Mutating a nanobody against a dioxygenase ferredoxin subunit

A tryptophan on a β-strand marks this site on the ferredoxin subunit of bifunctional 3-phenylpropionate/cinnamic acid dioxygenase, alongside a stretch rich in aspartate. The binder is a nanobody. Every structure and every verdict on binding here comes from computation, not measurement.

Target sequence: MTAESSSENTRWVRVCAVGDLDDDDAVRLDSRPPVSVFRSNGEYFCVDDTCTHETYSLADGWIENCVVECPLHMAKFCLRTGRPLNPPATTAVGTHPVRIEGGDIHVGLPDSYELKEGARSGTA

Starting nanobody: QVQLQESGGGLVQAGGSLRLSCAASGSTSNIIPRGWYRQAPGKEREFVAGITSGGITNYADSVKGRFTISRDNDTVYLQMNSLKPEDTAVYYCAAKALVPGPIDLVRAYWGQGTQVTVSS

Predicted complex (target, then binder):
């Protein structure tokens, strides 16, 4: 990770207001790769949305104590670290920084992540 | 306004069976229950069983082989066989569904819970 501090710019993307997301909620962003923002125990997390075991949206997973469980094969991932907590998953999901500014949730995505035009419509 | 409604709980002897059901009510919403959780006194809520939109099921290790989740249209069932005193808990059904709006928000919905008590 030490080689990444200046190798790729981070783009900050507004997601939604903090009040739009309750505990156990998720918001998917239509980026490529897709990402989702989760709220659990009052904390916000952003991870890649695709389960690394089988293609499935983690936003549809069950959330408990900062862990998301992909319902397809019960793979659990720590939302804080992206690390899988049990088989069958053995590969972590990517994590991305979350920032609260002015009552809004922002996520930092690498420039390599492509945003769809509609996914960033937060200001008219 | 959408509410999930559980039914089928009650008191049963160890080794017995119960069948729980859950459906959305009070609305024409397309929110369909997808799973069951339970909470025993003094413990955290724990996952019991889930079923995906494609029909793939999964279970907590503690209930595998004894419980079966199934779905029929808008209703989700949990068949509970070979019940043990440790299965005593309030059972909640749950759904995950997209909330209409400008963001792609997926929200969890919960039922009120139904008590299951397994006596020796």
């Amino acid at each position: 990770m030490t080689a990444e501090s200046s190798s790729e710019n981070t783009r900050w993307v507004r997601v939604c207001a903090v009040g739009d997301l309750d505990d156990d909620d998720a918001v998917r962003l239509d980026s490529r790769p897709p990402v989702s923002v989760f709220r659990s125990n009052g904390e916000y997390f952003c991870v890649d949305d695709t389960c690394t075991h089988e293609t499935y949206s983690l936003a549809d997973g069950w959330i408990e104590n900062c862990v998301v469980e992909c319902p397809l094969h019960m793979a659990k991932f720590c939302l804080r670290t992206g690390r899988p907590l049990n088989p069958p998953a053995t590969t972590a999901v990517g994590t991305h920084p979350v920032r609260i500014e002015g009552g809004d949730i922002h996520v930092g995505l690498p420039d390599s992540y492509e945003l769809k035009e509609g996914a960033r419509s937060g200001t008219a | 306004q959408v509410q999930l409604q559980e039914s089928g709980g009650g008191l049963v002897q160890a080794g017995g069976s119960l069948r729980l059901s859950c459906a959305a009510s009070g609305s024409t919403s397309n929110i369909i229950p997808r799973g069951w959780y339970r909470q025993a006194p003094g413990k955290e809520r724990e996952f019991v069983a889930g079923i995906t939109s494609g029909g793939i099921t999964n279970y907590a290790d503690s209930v595998k082989g004894r419980f079966t989740i199934s779905r029929d249209n808008d209703t989700v069932y949990l068949q509970m066989n070979s019940l043990k005193p440790e299965d005593t808990a309030v059972y909640y059904c749950a759904a995950k569904a997209l909330v209409p709006g400008p963001i792609d928000l997926v929200r969890a919905y919960w039922g009120q819970g139904t008590q299951v008590t397994v006596s020796s």

Numbering runs sequentially along each chain, without an antibody scheme. At the outset, the binder's Arg34, Tyr37, Ala94 and Lys96 gather around target Trp62. CDR3 residues 103 to 107 lie along the target's aspartate-rich stretch and the strand ending at Arg28, while CDR2 meets target Pro71 and Leu72. Each candidate is built from, and compared with, the best design so far, the incumbent.

G35E/V106F leaves predicted affinity about level. In CDR1, Glu35 rests against target Trp62, which glycine only grazed, but brings its charge near target Glu69. In CDR3, Phe106 keeps valine's backbone hydrogen bond with target Ala26 and extends its packing from Ala59 to Ala26, Arg28 and Asp60. Binder Arg34 gains a salt bridge to target Asp60, while Ile103 and Leu105 lose some contact. Gains and costs may cancel, and neither mutation is kept.

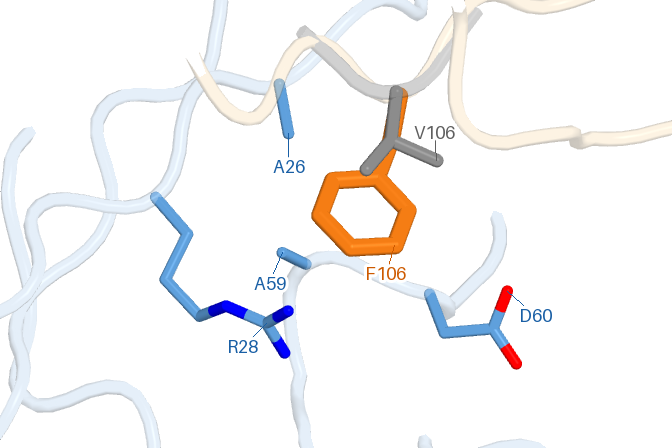
V106F beside target Ala26, Arg28, Ala59 and Asp60, with the old side chain gray, the new one orange and target residues blue. In every panel, a dashed line is a polar contact in that particular model; the text goes by what most predictions agree on, which may be fewer bonds.

A94V/R107Q is predicted to diminish binding sharply. Both positions belong to CDR3: Ala94 sits against target Trp62, and Arg107 forms salt bridges with target Asp22 and Asp25 and a hydrogen bond to the Asp20 backbone. The candidate has no reliable placement on the target. Glutamine lacks the charge and valine could crowd the tryptophan, but the effects cannot be separated.

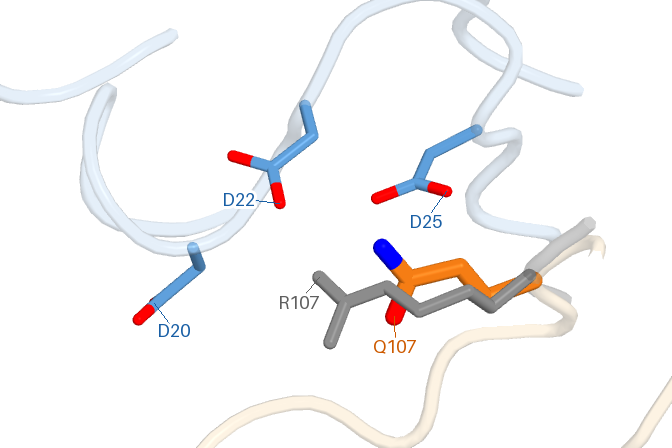
R107Q laid onto the incumbent's pose, near target Asp20, Asp22 and Asp25.

With R107N, predicted affinity falls. The nanobody docks differently, and the short, neutral asparagine finds no lasting partner where arginine engaged the target's aspartates. This single mutation suggests that Arg107 helps fix the binding orientation.

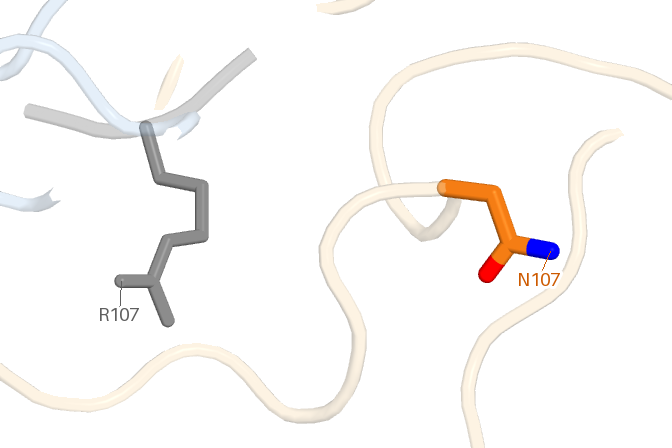
R107N with the old binder laid onto the new pose, and no target residue near enough to draw.

K96H/R107K gives a large predicted loss. Lys96 of CDR3 hydrogen-bonds to the backbone of target Asp24 and Gly61 and lies against Asp60 and Trp62. Histidine is shorter and mostly neutral, while lysine at 107 keeps the charge but lacks arginine's broad hydrogen-bonding group. No trustworthy complex emerges, and either change could be responsible.

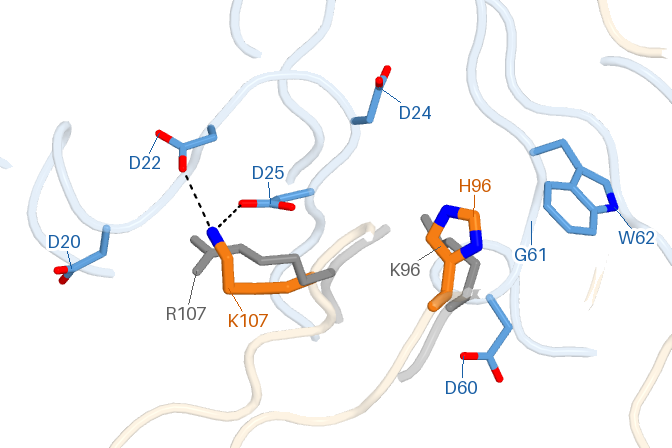
K96H/R107K among target Asp20, Asp22, Asp24, Asp25, Asp60, Gly61 and Trp62.

L105S is far inferior by the score. Leu105 of CDR3 nestles against target Asp25 and Val27, and with serine there the docking becomes uncertain. A small polar side chain presumably cannot supply the hydrophobic cover that seats this loop on the target strand.

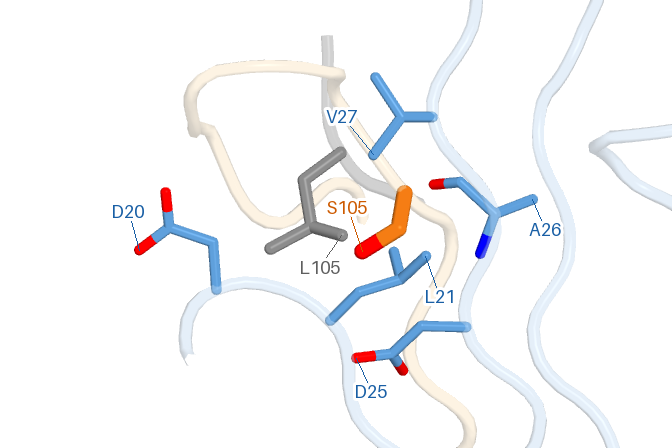
L105S laid onto the incumbent's pose, by target Asp20, Leu21, Asp25, Ala26 and Val27.

For T52R/R107Y, predicted affinity falls steeply. Thr52 of CDR2 touches target Pro71, which offers arginine no opposite charge, and tyrosine at 107 cannot form salt bridges with the aspartates. Without a dependable pose, the share of each mutation is unknown.

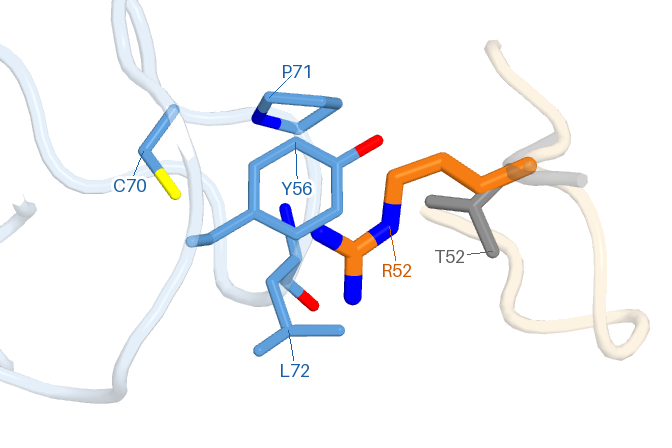
T52R laid onto the incumbent's pose, near target Tyr56, Cys70, Pro71 and Leu72.

N58K/R107T is predicted to diminish binding greatly. Asn58 of CDR2 hydrogen-bonds to the backbone of target Pro71 and contacts Met74, a fit the longer lysine may not reproduce. The candidate's placement is unresolved, and because it also gives up Arg107, it says little about position 58 itself.

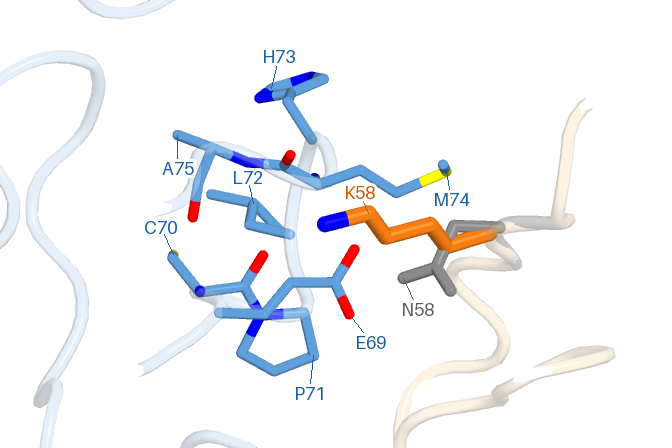
N58K laid onto the incumbent's pose, beside the target stretch from Glu69 to Ala75.

T52F/I103M is about even by the score. Phe52 retains threonine's contact with target Pro71 and also reaches Trp62. In CDR3, Met103 still meets target Cys16 and Asp20 but loses isoleucine's contact with Val27. Binder Leu105 also leaves Val27, and Lys96 drops its hydrogen bond to target Asp24. These nonpolar side chains seem tolerated together, but are not adopted.

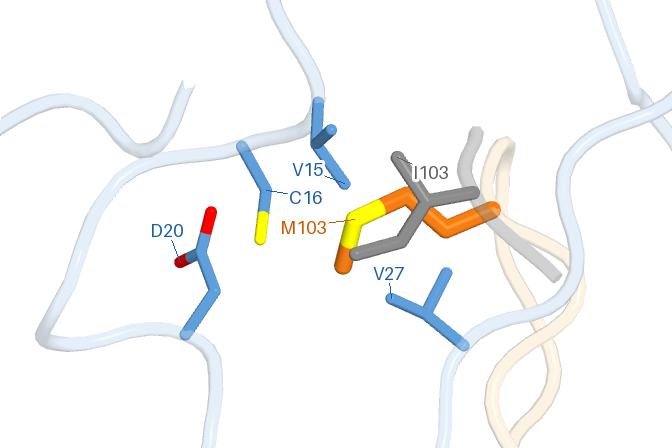
I103M next to target Val15, Cys16, Asp20 and Val27.

L98M makes little difference to predicted binding. Leucine and methionine at this CDR3 position both just brush target Arg28, as expected for a similar side chain at the rim. Binder Leu105 loses contact with target Val27. The starting design remains the incumbent.

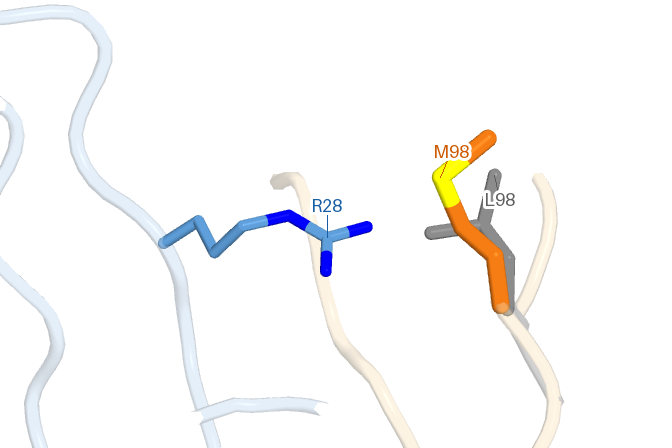
L98M near target Arg28.

I56D is predicted to boost binding. Ile56 of CDR2 leans on target Leu72, whereas aspartate only skims it, and binder Ile32 now reaches target Asp60. The contacts do not readily explain the gain, since the new carboxylate has no evident partner. This candidate becomes the incumbent.

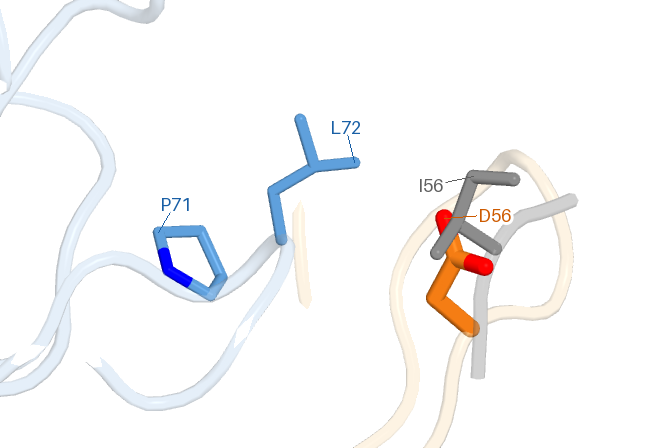
I56D beside target Pro71 and Leu72.

With R34M, predicted affinity rises. In the incumbent, Arg34 of CDR1 makes only glancing contact with target Trp62, and methionine does likewise. Removing an unpaired charge near the ring might help, though no new contact accounts for the result. The incumbent now carries I56D/R34M.

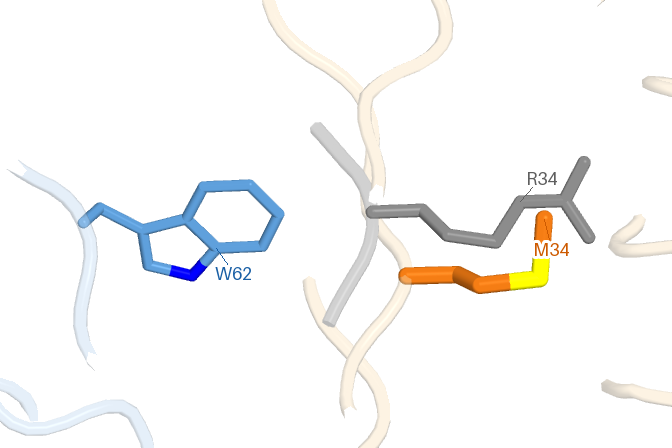
R34M near target Trp62.

A108M leaves predicted binding essentially unchanged. Ala108 of CDR3 hardly reaches target Asp24 and Asp25, while the longer methionine settles against Trp62, and binder Lys96 adds contact with target Gly61. The extra packing is not enough to displace the incumbent.

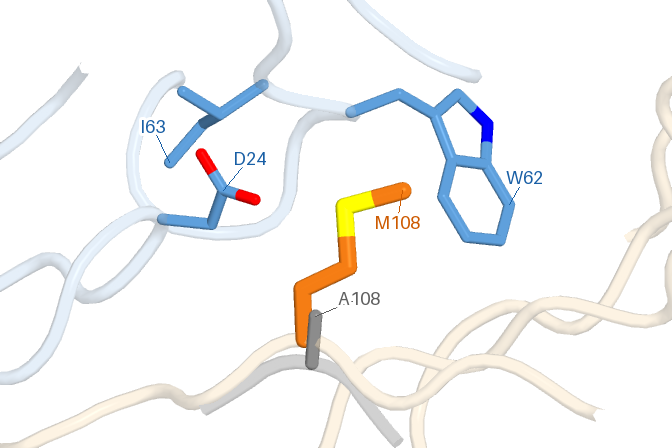
A108M with target Asp24, Trp62 and Ile63.

L98Y is also level by the score. Tyrosine lies against target Arg28, which leucine scarcely met, while binder Leu105 loses a contact with target Leu21. As with methionine, this rim position seems to matter little, and leucine stays.

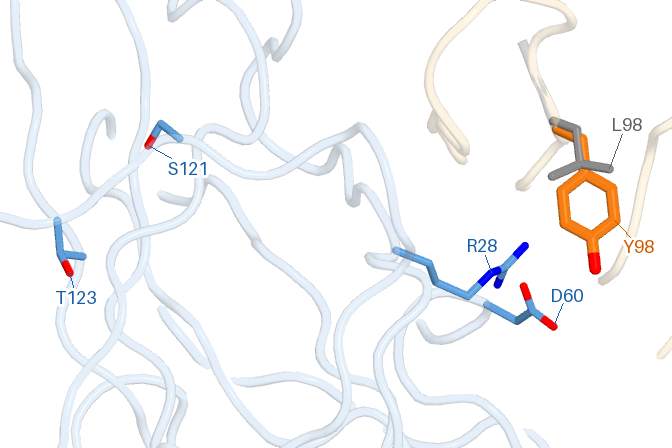
L98Y near target Arg28, Asp60, Ser121 and Thr123.

P33A/A108M brings a predicted gain. Ala33 of CDR1 touches target Trp62, as proline did. Met108, replacing a marginal alanine contact, meets target Asp24 and Trp62, and its backbone hydrogen-bonds to Asp25. In the framework, Tyr37 gains a hydrogen bond to the backbone of target Ile63 and Glu44 one to Asn65, though Glu46 nears the like-charged target Glu64. Binder Phe47, Ala94 and Lys96 each give up some contact. Since A108M alone was neutral, removing the rigid proline may let the interface resettle, but P33A is untested by itself. Both mutations join the incumbent.

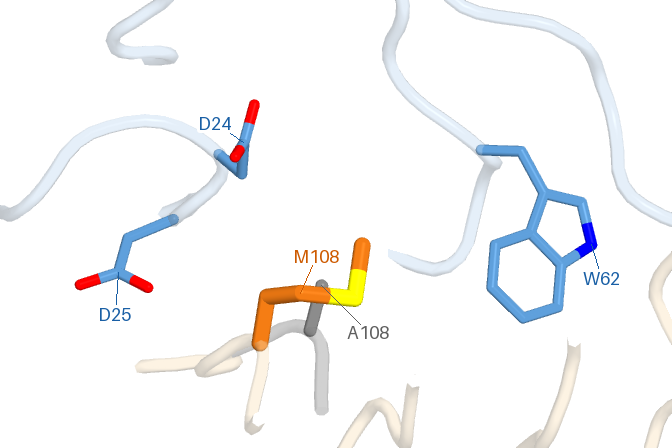
A108M with target Asp24, Asp25 and Trp62.

G50R produces a large predicted loss. Gly50 of CDR2 lies just at the edge of target Trp62, and arginine presses against both Trp62 and Pro71. Binder Lys96 regains a hydrogen bond to the backbone of target Ala59, but Ala33 leaves the tryptophan, and Tyr37 and Glu44 lose their hydrogen bonds to the target. The bulky, charged side chain probably wedges this part of the interface apart. The incumbent stands.

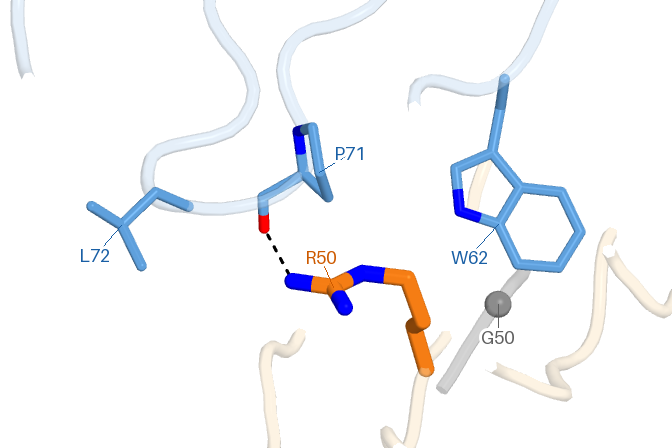
G50R by target Trp62, Pro71 and Leu72.

The best design carries P33A/R34M/I56D/A108M. It is far superior to the start by the score, and its interface is predicted with confidence.

Final nanobody: QVQLQESGGGLVQAGGSLRLSCAASGSTSNIIAMGWYRQAPGKEREFVAGITSGGDTNYADSVKGRFTISRDNDTVYLQMNSLKPEDTAVYYCAAKALVPGPIDLVRMYWGQGTQVTVSS

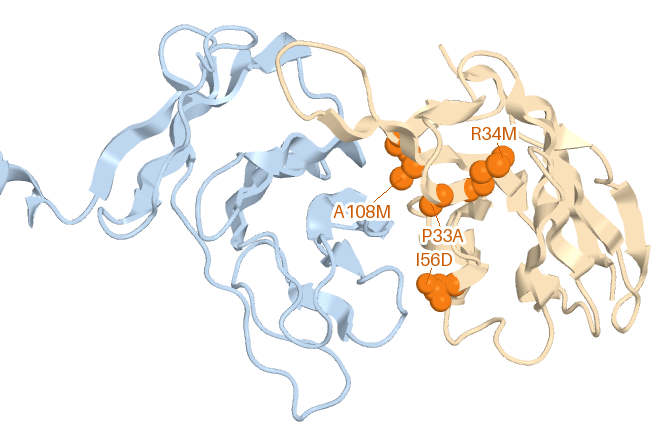
The whole final complex, with the target pale blue, the binder pale orange and side chains that differ from the start as orange spheres.

The predictions favor a binder that holds the aspartate-rich stretch with CDR3 and surrounds target Trp62. Single mutations most clearly support a hydrophobic leucine at binder position 105, against target Asp25 and Val27, and arginine at 107, paired with Asp22 and Asp25. In the modelled complex, binder Ile103 adds nonpolar packing, Asp104 forms a salt bridge with target Arg28, and Asp104 and Val106 pair with the target strand through their backbones. Binder Ala33, Tyr37, Phe47, Lys96 and Met108 enclose the tryptophan with nonpolar surface, while Arg45 pairs with target Asp24 and Asn58 hydrogen-bonds to Glu69 and the Cys70 backbone. Methionine at binder position 34 and aspartate at 56 are favored for less clear reasons, and position 98 is permissive. The predictions argue against replacing Arg107, putting a small polar residue at 105, or filling position 50 with a large charged side chain. Added contact alone is no assurance of better predicted binding.